Side-chain replacements in a minibinder against a DUF7344 protein

The target is a DUF7344 domain-containing protein from Halogeometricum.

Target sequence: MAKIRPRLDLDDVCSALRSERRRRTVRLLANRSGATTRAELARTLAEEDPEGATSEAVELSLYHVHLPKLVDLNAVRHDADAGTVAITETGRRIHQYLDEADRTGCE

Starting binder: SPDDEMERKTQFIERALTGSKRAQRQAEQVIRELREGLRELRASGDNSPRAREQARLSASLLRKAGAIKRRLRAQ

Modelled complex:
Amino acid sequence: MAKIRPRLDLDDVCSALRSERRRRTVRLLANRSGATTRAELARTLAEEDPEGATSEAVELSLYHVHLPKLVDLNAVRHDADAGTVAITETGRRIHQYLDEADRTGCE
Amino acid sequence: SPDDEMERKTQFIERALTGSKRAQRQAEQVIRELREGLRELRASGDNSPRAREQARLSASLLRKAGAIKRRLRAQ
Repeated sequence: MAKIRPRLDLDDVCSALRSERRRRTVRLLANRSGATTRAELARTLAEEDPEGATSEAVELSLYHVHLPKLVDLNAVRHDADAGTVAITETGRRIHQYLDEADRTGCE
Repeated sequence: SPDDEMERKTQFIERALTGSKRAQRQAEQVIRELREGLRELRASGDNSPRAREQARLSASLLRKAGAIKRRLRAQ
């Protein structure tokens, strides 16, 4: 029964955030004061990509793979028509978890 | 629009598959990610309208990528 979900399942959060790209996405959105475009987010992620992915390749992966996973966690809102992405209150709590994991060495 | 986005994505994949070896590797990585993502989405049991639309769009792009590869092999 998917009627009630009283809190985030930590295992689901950890699993979804094993992707470095998804972790970087949450951090980037948490550091912004408002929504950003999917294209801008992809450009910023591509600038830091160790394998040199183009922003177009990153945007495809965001649209079809990474943003859906973050939406499923309720970490972000993605308006596909407007092409905008924003962090949610839940996403800001997940970001705080990432900061704590960095400090404590969470695996 | 959704149709314009699909055409843009399809054109990007075709340009990459006909480009440098690096561009080809990037396109193949995206295609692998799309396949894996679609497989995971279908296994999740999520039948919401959003999940169905995401699956439709991913499957459509994968079909177009396959058609491009077949055309390039025939040349």

All structures and changes in binding described here are computed, with none measured in the laboratory.

1. The first candidate is F12K/R50K. Binder Phe12, in helix 1, rests against target Glu56, Ala57 and Leu60; Arg50, in helix 3, has no steady partner. The candidate is predicted to greatly underperform the incumbent, here the starting design, and has no reliable pose. Lysine probably covers this largely nonpolar patch less well than an aromatic ring.

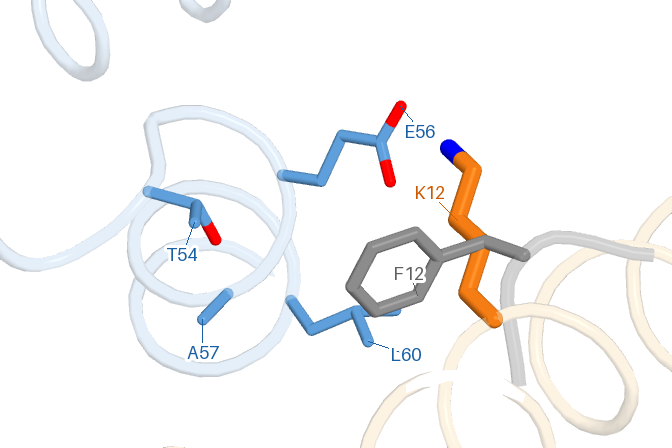
F12K near target Glu56, Ala57 and Leu60, with the old side chain gray, the new one orange and target residues blue. Here and below, any dashes link polar atoms that lie close in one sampled model; a bond that most other predictions lack is treated as absent in the text.

2. R8K/E33R changes binder Arg8, which has no lasting contact, and Glu33, which hydrogen-bonds from helix 2 to target Ser61. The complex is predicted to form far less readily, and its geometry is uncertain. The charge reversal may set Arg33 against nearby target Arg21.

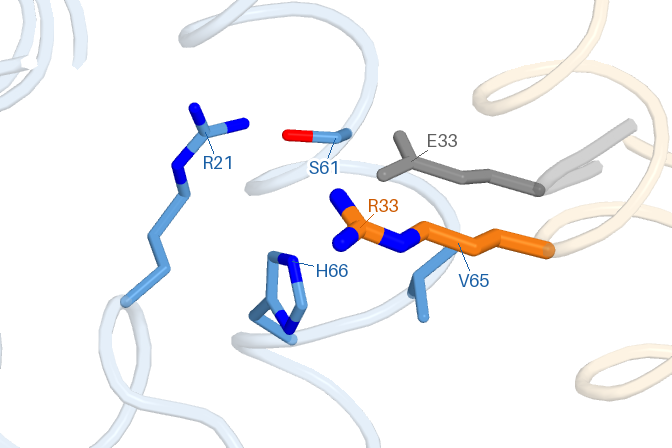
E33R with target Arg21, Ser61, Val65 and His66.

3. R50M/L57Y replaces two residues of helix 3, the unengaged Arg50 and Leu57, which lies against target Tyr63. Predicted binding deteriorates sharply, with no dependable placement. Tyrosine may be too bulky here, although the loss of Arg50 could also matter.

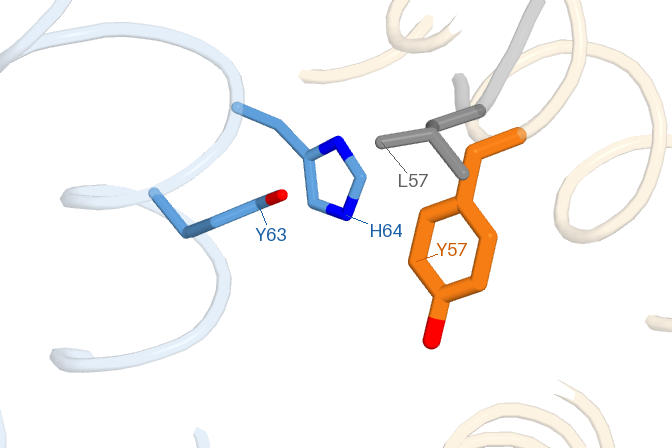
L57Y beside target Tyr63 and His64.

4. In E5D/K9L, both in helix 1, the outgoing Glu5 grazes target Arg38, while Lys9 lies on target Leu60 and hydrogen-bonds to His64. Versus the incumbent, the candidate is expected to bind far worse, and its pose is unresolved. Leucine cannot supply that hydrogen bond, and aspartate has a shorter reach than glutamate; either could contribute.

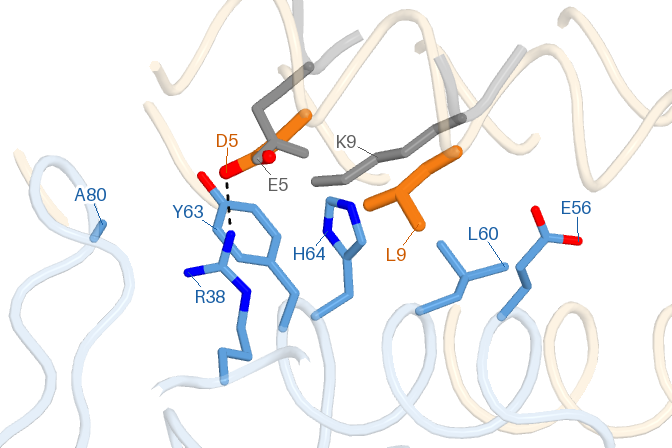
E5D/K9L with target Arg38, Leu60, Tyr63 and His64.

5. Q26V/L57A shrinks binder Gln26, which meets target Ala53 from helix 2, and Leu57, which meets target Tyr63. The candidate is predicted to perform about like the incumbent and is not retained. Val26 still covers Ala53, while Ala57 only brushes target His64. New contacts may compensate: binder Lys9 and Ile13 settle against target His64 and Leu60, respectively, and Glu33 forms a salt bridge with target Arg21.

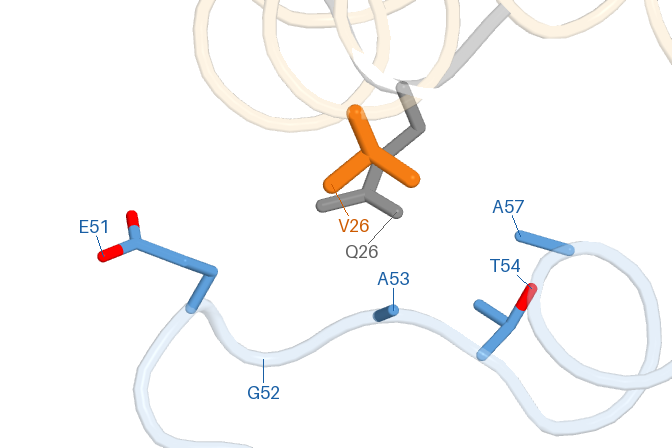
Q26V near target Gly52, Ala53 and Thr54.

6. R8M/K9E removes two positive charges, the unpartnered Arg8 and Lys9, which contacts target Leu60 and His64. The modelled complex forms less readily. Met8 finds no partner and Glu9 preserves both contacts, so these do not explain the decline. A more negative helix 1 may be unfavorable near target Glu56 and Glu59.

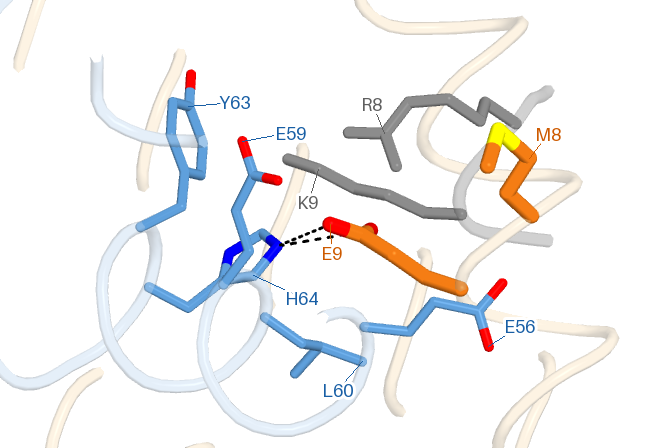
R8M/K9E with target Glu56, Glu59, Leu60 and His64.

7. E5A/E33F exchanges two binder acids for nonpolar residues. Glu5 lightly touches target Arg38, and Glu33 hydrogen-bonds to target Ser61. Predicted binding falls steeply, leaving no trustworthy pose. Each replacement removes a negative charge near a target arginine, and phenylalanine also forfeits the hydrogen bond, which together may account for the loss.

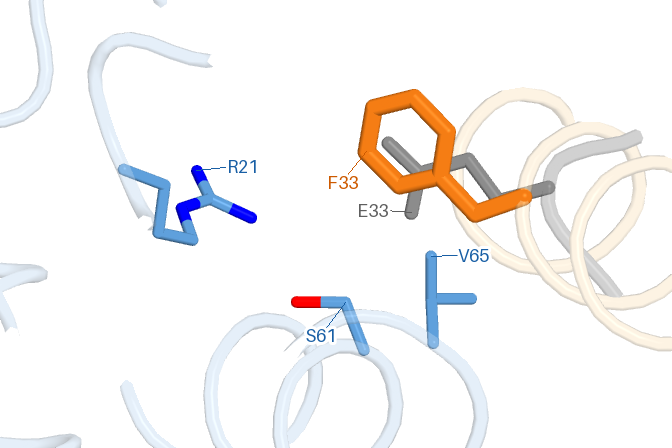
E33F beside target Arg21, Ser61 and Val65.

8. R15Y/R50M replaces Arg15, which forms a salt bridge from helix 1 to target Glu56, and the unengaged Arg50. Computed binding is far worse than the incumbent's, and the binder has no settled position. Losing the salt bridge is a plausible cause, but R50M also appears in candidate 3 and cannot be excluded.

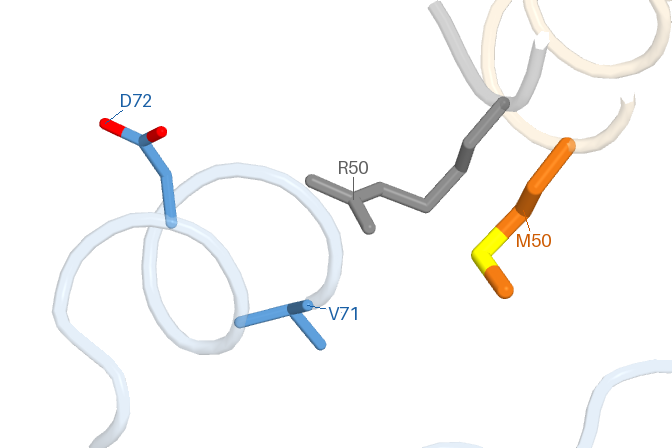
R50M near target Val71 and Asp72.

9. R8N/R15H alters binder Arg8, which lacks a steady contact, and Arg15, the partner of target Glu56. The candidate is predicted to underperform the incumbent, and its placement is uncertain. Histidine, shorter and mostly uncharged, is probably a poor substitute in the salt bridge.

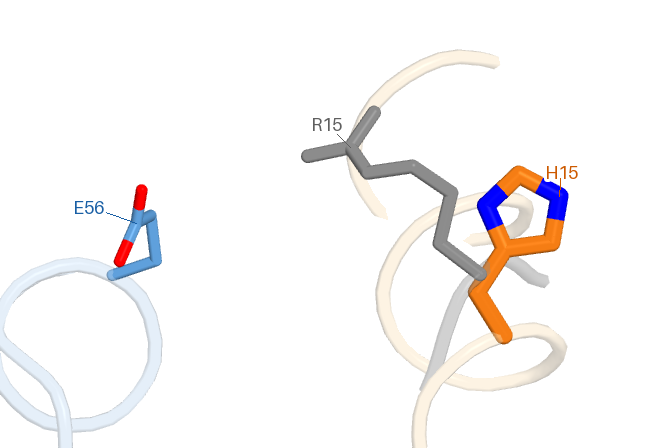
R15H opposite target Glu56.

10. P2I/S58T changes Pro2, free of steady contacts at the start of helix 1, and Ser58, which hydrogen-bonds from helix 3 to target His64. The complex is predicted to form much more readily, and this candidate becomes the incumbent. Thr58 keeps the hydrogen bond and Ile2 grazes target Asp81, while binder Glu33 loses its bond to target Ser61. Threonine's added methyl may improve the fit at His64, but these small contact changes do not clearly explain the gain or assign it to either replacement.

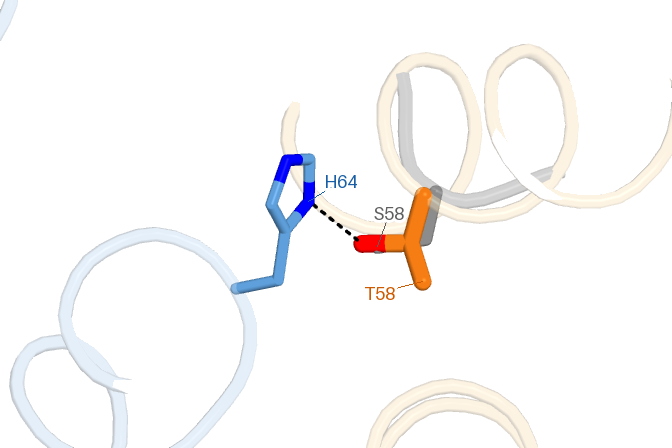
S58T beside target His64.

11. F12Q/R50K, built on the new incumbent, replaces Phe12, which covers target Glu56, Ala57 and Leu60, and Arg50, now in light contact with target Val71. Predicted binding deteriorates greatly, and no pose is reliable. As in candidate 1, a polar side chain probably cannot reproduce the ring's packing, though both candidates also carry R50K.

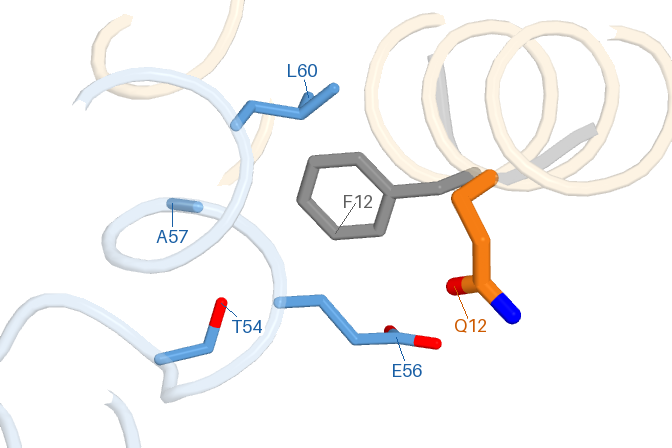
F12Q overlaid on the earlier design's pose, with target Glu56, Ala57 and Leu60.

12. R22E/Q54K changes Arg22 in helix 2, which skims target Glu51 and Gly52, and Gln54 in helix 3, which hydrogen-bonds to the target His64 backbone and rests on Pro68. The candidate is expected to bind far worse than the incumbent, with its orientation undetermined. Lysine may fit the amide's site poorly and brings positive charge near target Lys69.

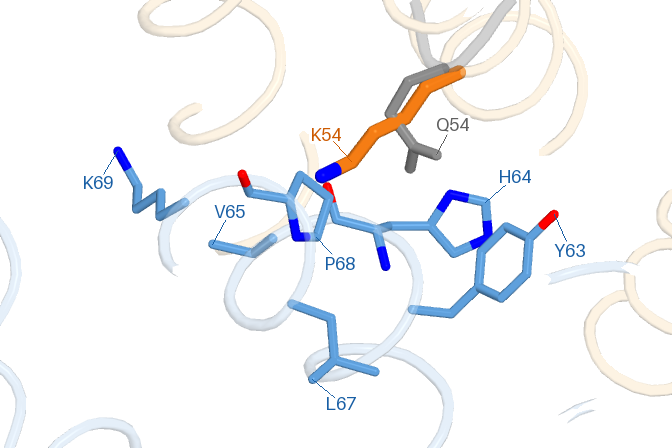
Q54K overlaid on the earlier design's pose, with target His64, Pro68 and Lys69.

13. R15K/R50L replaces binder Arg15, paired with target Glu56, and Arg50, at the edge of target Val71. The candidate underperforms the incumbent in the prediction. Neither new residue holds a steady contact, and binder Gln54 loses its bond to the target His64 backbone. Positive charge alone appears insufficient at position 15, perhaps because lysine lacks arginine's reach.

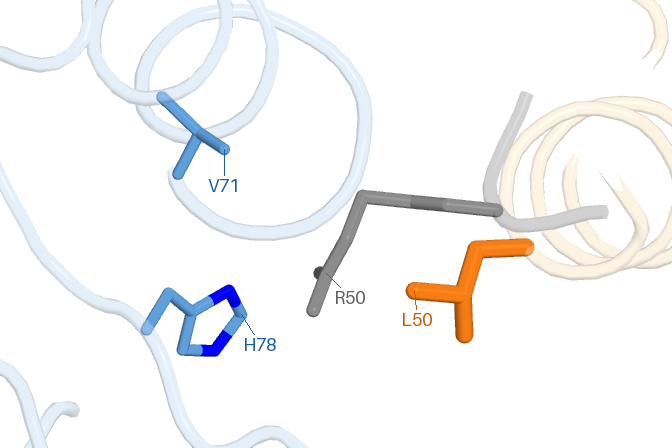
R50L near target Val71 and His78.

14. Q26Y/T58A affects Gln26, which hydrogen-bonds to the target Gly52 backbone and lies against Ala53, and Thr58, bonded to target His64. The modelled complex forms far less readily and has no clear geometry. Alanine lacks the hydroxyl that serine and threonine offer His64, and tyrosine may crowd a target loop that accommodated valine.

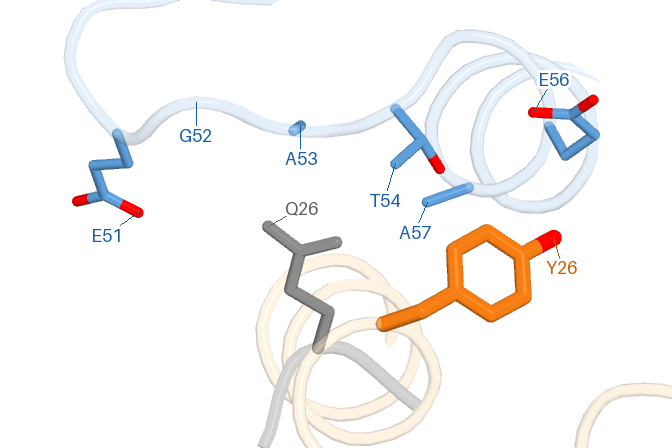
Q26Y against target Glu51, Gly52 and Ala53.

15. I13V/E33F changes Ile13, which brushes target Leu60, and Glu33, now loosely touching target Arg21, Ser61, Val65 and His66. Predicted binding drops sharply, without a dependable pose. This repeats the result of E33F alongside a different replacement, suggesting that the mostly polar site disfavors a large hydrophobic ring.

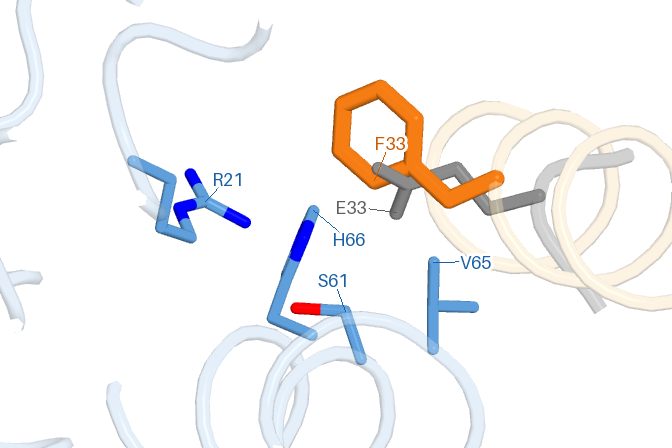
E33F among target Arg21, Ser61, Val65 and His66.

16. K9Q/R22E replaces Lys9, which lies on target Leu60 and hydrogen-bonds to His64, and Arg22, marginally touching target Glu51 and Gly52. The candidate is predicted to bind far better and becomes the incumbent. Gln9 keeps both contacts, while Glu22 has no steady partner. The binder's Ile2 backbone gains a hydrogen bond to target Asp81, and Glu5 packs against target Tyr63, despite approaching the like-charged Glu59. Neutral glutamine may seat helix 1 better, although its effect is not isolated. The presence of R22E here points to Q54K as the likelier liability in candidate 12.

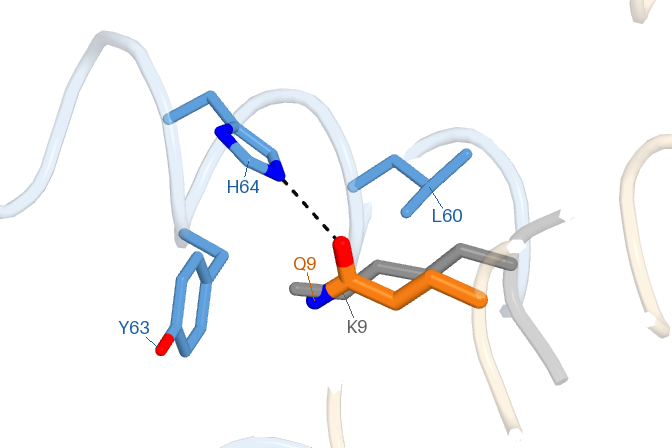
K9Q with target Leu60, Tyr63 and His64.

The best design overall is candidate 16, carrying P2I/K9Q/R22E/S58T. Its interface is modelled with confidence, and its predicted binding far exceeds that of the starting design.

Final binder: SIDDEMERQTQFIERALTGSKEAQRQAEQVIRELREGLRELRASGDNSPRAREQARLTASLLRKAGAIKRRLRAQ

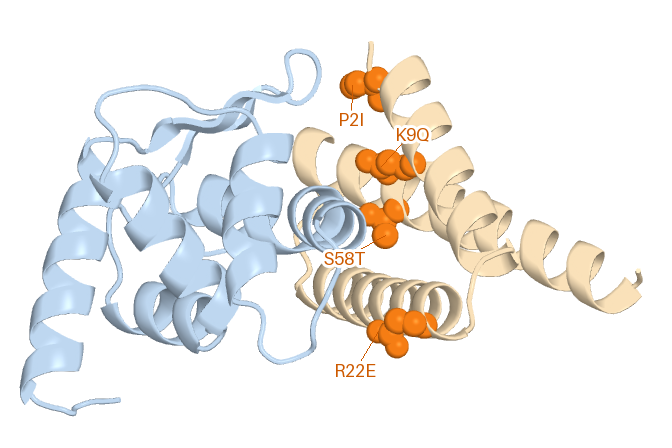
The final complex, with the target pale blue, the binder pale orange and side chains that differ from the start as orange spheres.

The predictions favor a binder that surrounds target Leu60 and His64, although paired replacements leave individual preferences tentative. Binder Phe12, Ile13 and Val30 cover Leu60, with an aromatic ring apparently preferred at position 12. Binder Met6, Leu34 and Leu61 enclose His64, which also takes hydrogen bonds from a neutral amide at position 9 and a small hydroxyl side chain at 58, both present in the best design as Gln9 and Thr58.

Around this core, the models favor complementary charges: binder Glu5, Glu33, Glu40 and Arg50 pair with target Arg38, Arg21, Lys69 and Asp72, respectively. Arginine at binder position 15 and glutamine at 54 also appear worth keeping, although the salt bridge from Arg15 is not among the final contacts. The predictions argue against polar residues at 12, arginine or phenylalanine at 33, lysine at 54, loss of the hydroxyl at 58, and tyrosine at 26 or 57, where smaller side chains are tolerated.